Student: The target is 1-acyl-sn-glycerol-3-phosphate acyltransferase from Gemmatimonadota, with this sequence: MRDVACRFVRFGVRWLCRGVLRLLRIDVHTVGQLPPGPALLVANHLSWIDIVAMVAHYDCTFVAKSDVREWPLVGALGEALGVIWIDRRRKRDLRRAVTRLSEALQNGRRVVLFPEGTTSTGRQVLPFRSSLLEAAVVSGVPVVPMALSTYAADGQGETLCWVGDETLLAHLPRVAALRQATFEIRILTPMAAGPSRKVQSAGARAVIVTARRLRLRRQPAVGNGVSFFAKQNFRPIESSEREIAR

The starting design is a 91-residue minibinder: SDEDLMNLVEILIDTAGQILSSEDDDDDEDEKLSFDEVNRVFKMVTKMKLGKDAGIDLKSRDELKAFREALIEALENQDFGKMNEILGLNQ

Predicted structure:
């Protein structure tokens, strides 16, 4: 009985998210299909729009920081979606989060994880934290890497990214002003549940990086081909002060 | 194909760089990969991208650095034979 009511509420939230995308004139383009059944969905993180786009197109929930749970409207929507709330500052709470995430996966849910821990412009994919991928090992579900990308007219796709110290209120008008805004969700080859969360984390990041680089290479204004990407050296890990996924 | 091989090499160059950087950073001690795990990552990515079993067996930070430098050079020269040799794809 509660499972039926939860499905109706999740359906309502899905349509709310579709309405937000329509109001903001963001076209969501999906490539590839999710495998049937439960999965740990692992993606790079660009914006609050990542969540809206994924809820609008997939039956999924998220891992989010417990502080967000206390927000009046956002917290209630998170509860309706079955969000897994975490506090990454305490190791005891991480073990509890792994348990709850594993239970959600074993109950047939798809759960999205953003292992970067923050948003970026997507010019580089930040290092992944692997601790929560342990839930895929414990539950035996596949890890499905997903590469998220943003585009808009006149090369303005980075405006969809929510980085730095910009507030949501400041960001919304900039997003609404974009022309031909597109959010791409590219589903990559599923990774079987492995014995090592660190191996799966590093592997997922590796294939996401490549999927994003191939999209850049296919744009004529990016340069003259392979030497552009071949000259890309190691870049220092950027310390992010902005936290969206919690 | 040659394009798929170049794409794989780019992945491995980037991944090696991230691994080398995280080993220098104290704030992610729990995220450090053993070299057995590094080798498994590289073999897994190669299998996912090419469907082939790589012969990669790195045992030290110096070997990882040399591996990355060799791939960068091979990619810049578009030396596919060298790329295959470095990855151990000549079964």
């Amino acid at each position: 009985m509660r499972d039926v009511a939860c499905r109706f509420v999740r359906f309502g939230v899905r349509w709310l998210c579709r309405g937000v995308l329509r109001l903001l004139r963001i076209d969501v383009h999906t490539v590839g299909q999710l495998p049937p059944g439960p999965a740990l969905l692992v993606a790079n993180h660009l914006s609050w729009i990542d969540i809206v786009a994924m809820v609008a197109h997939y039956d999924c929930t998220f891992v989010a920081k417990s502080d967000v749970r206390e927000w009046p409207l956002v917290g209630a929507l998170g509860e309706a979606l079955g969000v897994i709330w975490i506090d990454r500052r305490r190791k005891r709470d991480l073990r509890r989060a792994v348990t709850r995430l594993s239970e959600a996966l074993q109950n047939g849910r798809r759960v999205v994880l953003f292992p970067e821990g923050t948003t970026s412009t997507g010019r580089q994919v930040l290092p992944f934290r692997s601790s929560l991928l342990e839930a895929a090992v414990v539950s035996g579900v596949p890890v499905v890497p997903m590469a998220l990308s943003t585009y808009a007219a006149d090369g303005q796709g980075e405006t969809l990214c929510w980085v730095g110290d910009e507030t949501l209120l400041a960001h919304l008008p900039r997003v609404a002003a974009l022309r031909q805004a597109t959010f791409e969700i590219r589903i990559l080859t599923p990774m079987a549940a492995g014995p090592s969360r660190k191996v799966q984390s590093a592997g997922a990041r590796a294939v996401i990086v490549t999927a994003r680089r191939l999209r850049l290479r296919r744009q004529p204004a990016v340069g003259n081909g392979v030497s552009f990407f071949a000259k890309q050296n190691f870049r220092p890990i950027e310390s992010s002060e902005r936290e969206i996924a919690r | 194909s040659d394009e798929d091989l170049m794409n794989l090499v780019e992945i491995l160059i980037d991944t090696a760089g991230q691994i080398l950087s995280s080993e220098d950073d104290d704030d992610d001690e729990d995220e450090k990969l053993s070299f057995d795990e590094v080798n498994r990552v590289f073999k897994m990515v190669t299998k996912m991208k090419l469907g082939k079993d790589a012969g990669i067996d790195l045992k030290s930070r110096d070997e990882l650095k040399a591996f990355r430098e060799a791939l960068i050079e091979a990619l810049e020269n578009q030396d596919f034979g060298k790329m295959n040799e470095i990855l151990g794809l000549n079964q």

How does it sit on the target?

Tutor: All the structures and binding outcomes here are computed predictions, not measurements. Two binder helices lie against the target helix that runs from about R197 to R217. On the binder's first helix, E10 forms a salt bridge with target R217, and D14 pairs with target R205 and R213. Binder I11 rests on target A206 and T210, with N7 and Q18 of the binder touching the target on either side.

On the second helix, binder E37, R40, V41, M44 and M48 cover a nonpolar patch made of target M191, V199, A202 and V207. The loop between the helices reaches target R129, S130 and K198.

Student: What does the binder mutation N7G do?

Tutor: The calculation rates it about the same as the start. In the first helix, N7 leans on target L214 and hydrogen-bonds to target R217. Glycine gives up both and only grazes target R213, while binder K49 gains a contact with target T210. The asparagine appears dispensable, but the mutation is not kept.

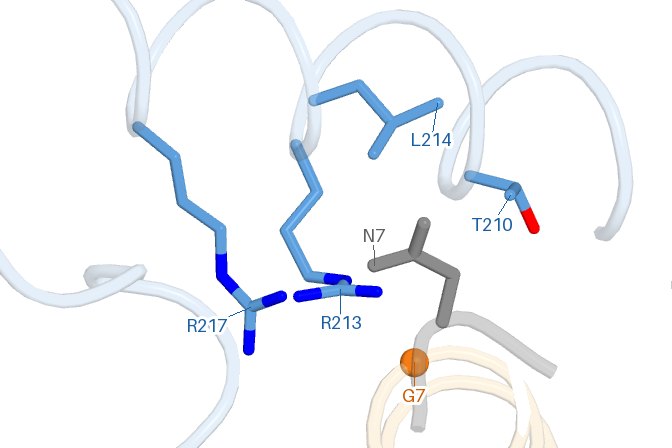
N7G is shown near target T210, R213, L214 and R217, with the old side chain gray, the new residue orange and the target's residues blue. The close-ups each come from a single predicted structure, whose polar contacts are dashed; the text follows the consensus of the predictions, so the two can differ.

Student: And K32Q, in the loop?

Tutor: It is neither favored nor disfavored. Binder residue 32 hydrogen-bonds to target K198 through its backbone, which glutamine does just as lysine does. That probably explains why the side chain matters little. The start remains the best design so far.

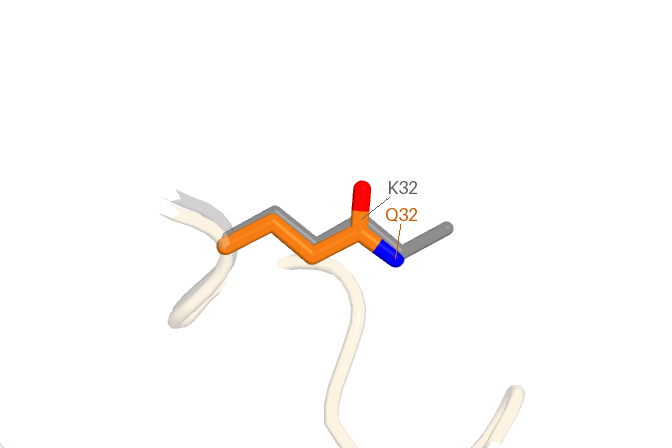
K32Q is shown with the old binder laid onto the new pose, and no target residue near enough to draw.

Student: What about V41Y, in the second helix?

Tutor: The calculation strongly disfavors it, and it is dropped. Binder V41 nestles against target V199 and A202. With tyrosine there is no reliable placement of the binder, so there are no new contacts to read. A likely inference is that a large aromatic ring cannot fit where the two helices approach closely.

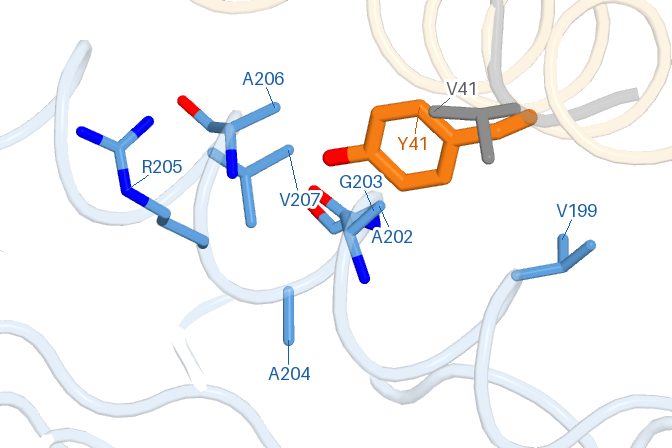
V41Y is laid onto the earlier design's pose, beside target V199, A202, G203 and A206.

Student: How does M44F fare, one turn along?

Tutor: It comes out level with the start and is set aside. Binder M44 lies on target M191 and V199, whereas phenylalanine meets target M191, G203 and V207. Nearby contacts reshuffle, with binder M48 losing target M191 and binder I11 gaining target V209 and R213. This site seems to have room for a ring, with gains and losses roughly cancelling.

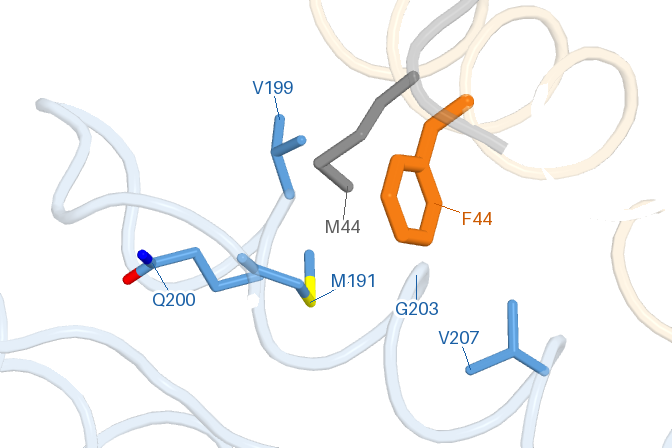
M44F is shown with target M191, V199, G203 and V207.

Student: What happens with R40Q, on the same helix?

Tutor: The prediction hardly moves, so R40 stays. Both side chains rest against target V199. Valine offers no partner for a charge, so the contact presumably uses the nonpolar stem that arginine and glutamine share.

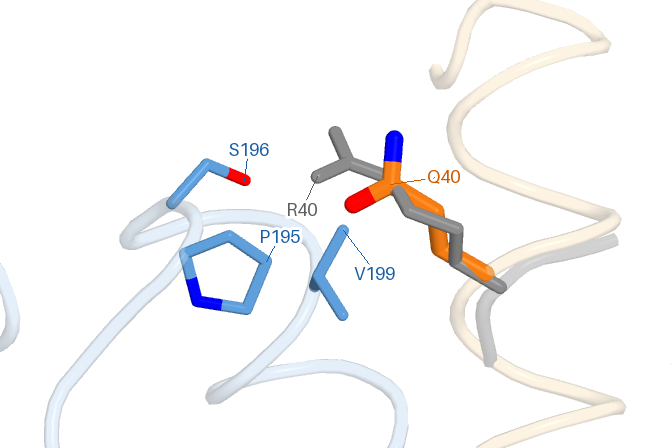
R40Q is shown beside target P195, S196 and V199.

Student: And E31V, back in the loop?

Tutor: The calculation has no preference here. Binder E31 lies against target R129 and S130, hydrogen-bonding to the serine's side chain and backbone. Valine cannot make those bonds and settles on target P127 and R129. Meanwhile the backbones of binder D30 and E29 gain hydrogen bonds to target S130 and K198, respectively, which may compensate. The variant is not carried forward.

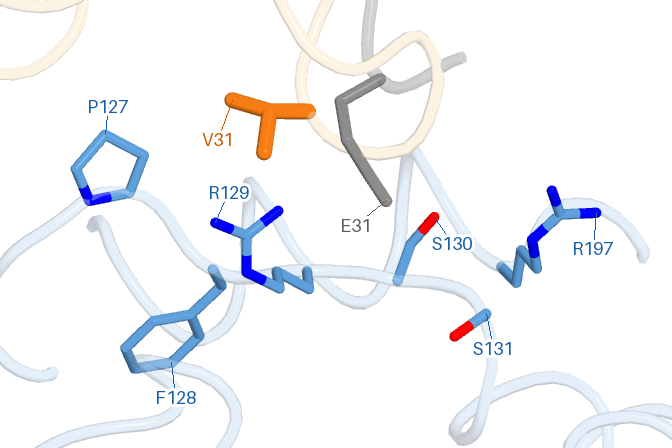
E31V is shown with target P127, F128, R129 and S130.

Student: What does D14E do in the first helix?

Tutor: It ranks about even with the start, which stays in place. Although the pose shifts, the longer acid keeps the salt bridges to target R205 and R213 and the contact with target V209. Flexible arginines can plausibly accommodate either length.

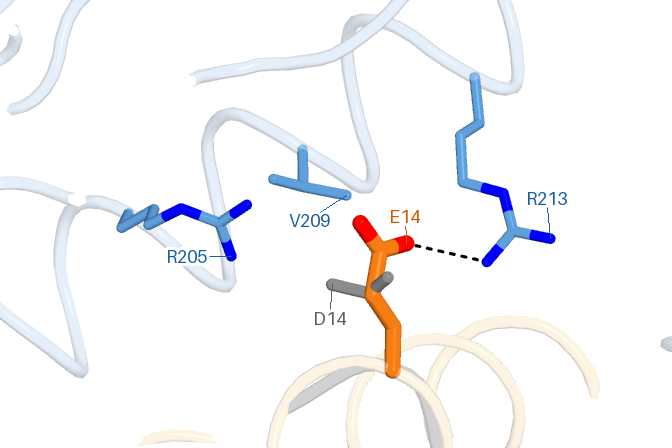
D14E is shown near target R205, V209 and R213, with the old binder laid onto the new pose.

Student: How about M6F, earlier in that helix?

Tutor: The result is essentially unchanged, and M6 is retained. The methionine has no consistent target partner. Phenylalanine reaches target F229 and N233 in a shifted pose, where binder E3 also meets target F229 and binder I72 meets target I237 and R242. Touching more of the target does not necessarily improve predicted binding.

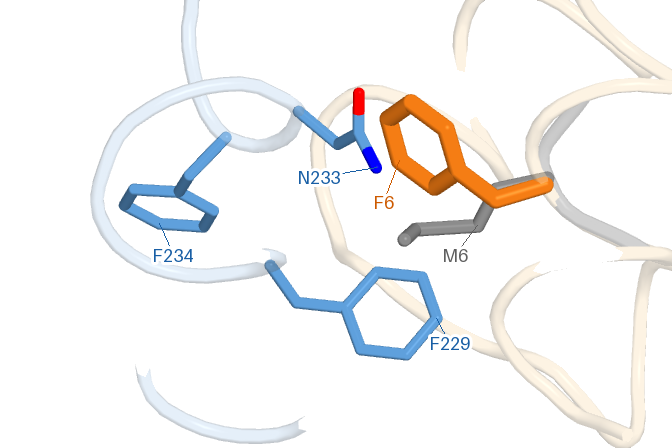
M6F is shown near target F229, N233 and F234, with the old binder laid onto the new pose.

Student: And the loop mutation L33F?

Tutor: It is neutral in the calculation and is not adopted. Binder L33 sits against target K198, and phenylalanine extends that contact to target A202. The backbone of binder D30 gains a hydrogen bond to target R197, but binder D14 loses its salt bridge to target R213, so this may be an even trade.

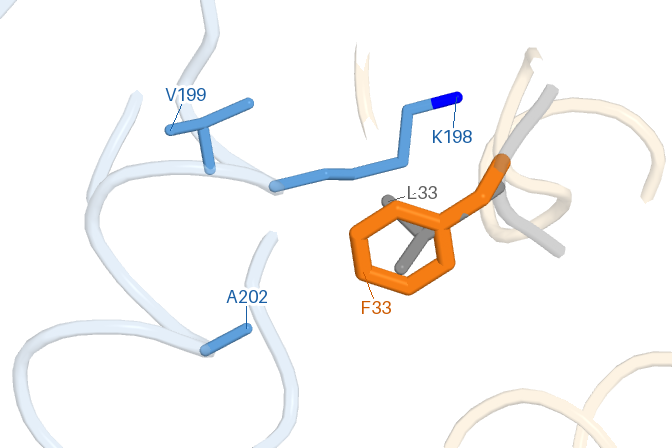
L33F is shown with target K198, V199 and A202.

Student: What about I11M, in the first helix?

Tutor: This variant is favored by the calculation and becomes the best design so far. Methionine keeps the isoleucine's contacts with target A206 and T210 and adds target V207. Its longer, unbranched side chain probably reaches further into the nonpolar patch that the binder's second helix also covers. I11M is carried forward.

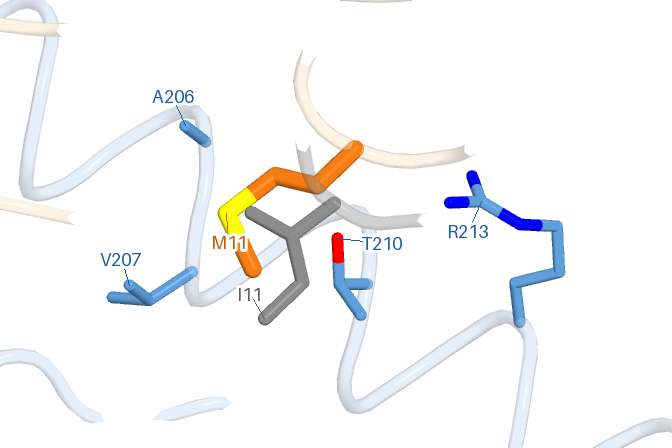
I11M is shown with target A206, V207, T210 and R213.

Student: With I11M in place, what does D14E do?

Tutor: Again it makes no appreciable difference. In this background binder D14 forms a salt bridge only with target R213, and glutamate preserves it, while binder E10 loses a contact with target F234. The two acids look interchangeable, and D14 stays.

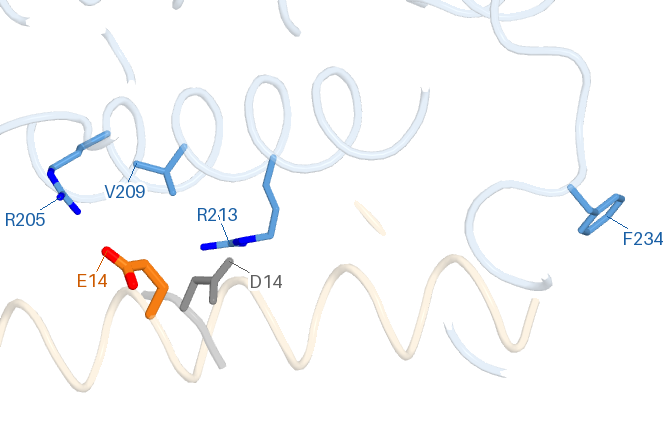
D14E is shown with target R205, V209, R213 and F234.

Student: And E31F?

Tutor: It ties with the best design so far and is left behind. The hydrogen bonds from binder E31 to target S130 disappear, and the ring lies along target P127, F128 and R129. Among other adjustments, binder E29 gains a salt bridge and a backbone hydrogen bond to target K198. As with valine, the acidic loop seems able to find other ways to hold on.

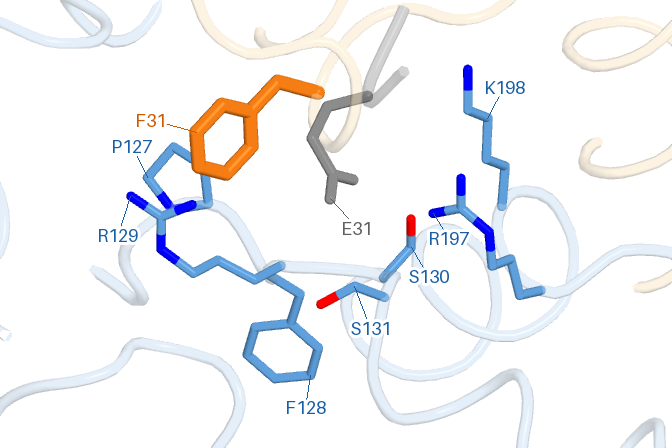
E31F is shown with target P127, F128, R129, S130 and K198.

Student: How does D14S turn out?

Tutor: The calculation is indifferent to it, so the best design so far is unchanged. Serine loses the salt bridge to target R213 and only brushes that residue and target V209. This suggests that the charge pair contributes little, as is common for salt bridges that compete with water.

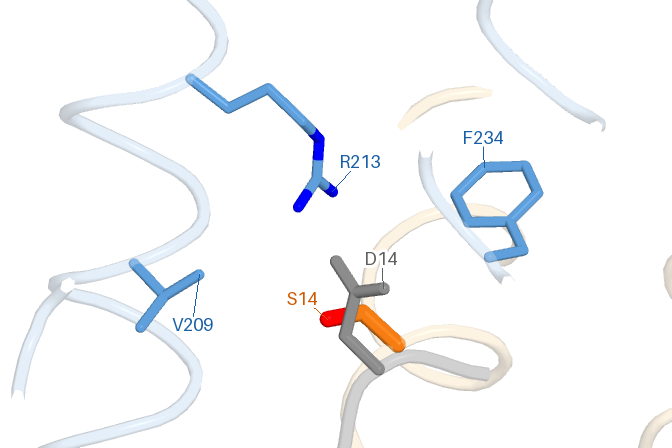
D14S is shown near target V209, R213 and F234.

Student: What does Q18Y do, further along the first helix?

Tutor: The calculation favors it, and it joins I11M in the best design so far. Binder Q18 touches target R205 and, in the I11M background, hydrogen-bonds to it. Tyrosine still lies against that arginine, but it also meets target P127 and hydrogen-bonds to the backbone of target F128. A broad ring tipped with a hydroxyl plausibly suits the span between the target's helix and its loop. The pose shifts too, so the gain may not be entirely local.

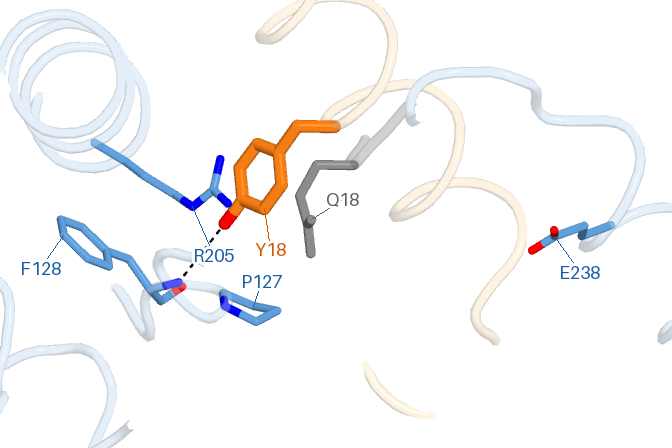
Q18Y is shown with target P127, F128, R205 and E238.

Student: And K49S, in the second helix?

Tutor: Predicted binding stays about the same, and K49 is kept. The lysine only skims target V207, and serine has no lasting contact, so there is probably little to lose or gain.

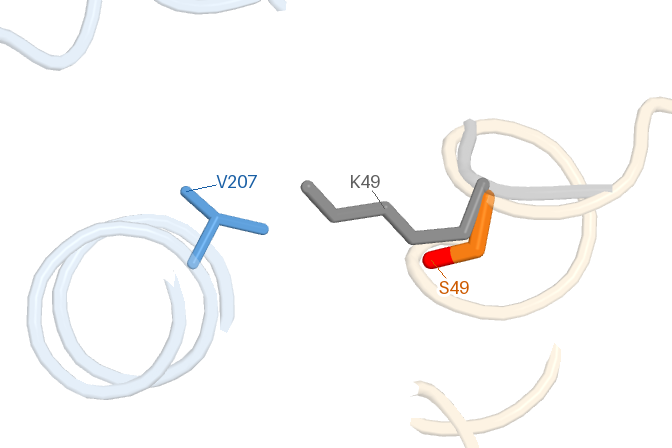
K49S is shown beside target V207.

Student: Which design is best overall?

Tutor: It is I11M+Q18Y, which the calculation strongly favors over the start and whose interface is predicted with confidence: SDEDLMNLVEMLIDTAGYILSSEDDDDDEDEKLSFDEVNRVFKMVTKMKLGKDAGIDLKSRDELKAFREALIEALENQDFGKMNEILGLNQ

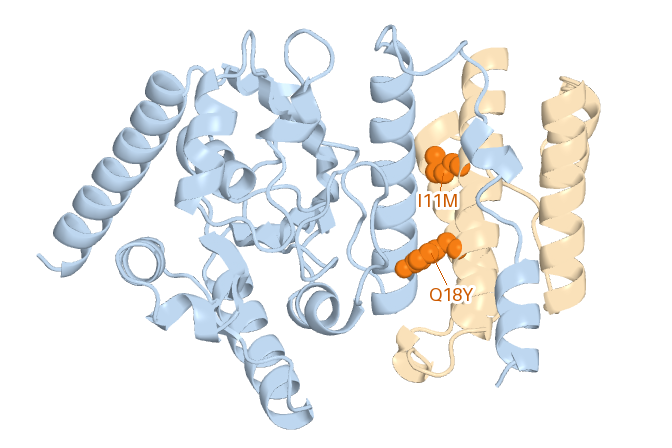
The whole final complex is shown with the target pale blue, the binder pale orange and the side chains of binder M11 and Y18 as orange spheres.

Student: What does this target want from a binder?

Tutor: The predictions favor nonpolar side chains fitted to target M191 and the helix face from target V199 to T210. At binder position 11 they prefer methionine, which reaches target V207. Compact valine suits binder position 41, either methionine or phenylalanine serves at 44, and M48 completes the binder's nonpolar surface. At binder position 18 they favor tyrosine, which lies on target P127 and R205 while bonding to the backbone of target F128.

Around that core, binder E10 pairs with target R213 and R217, and the binder's loop holds target K198 through backbone hydrogen bonds. The substitutions tried singly at binder positions 6, 7, 14, 31, 32, 33, 40 and 49 are tolerated without predicted benefit, so an extra contact alone is little reason to keep a mutation. The one to avoid is tyrosine at binder position 41 and, by inference, similar bulk facing target V199 and A202 from there.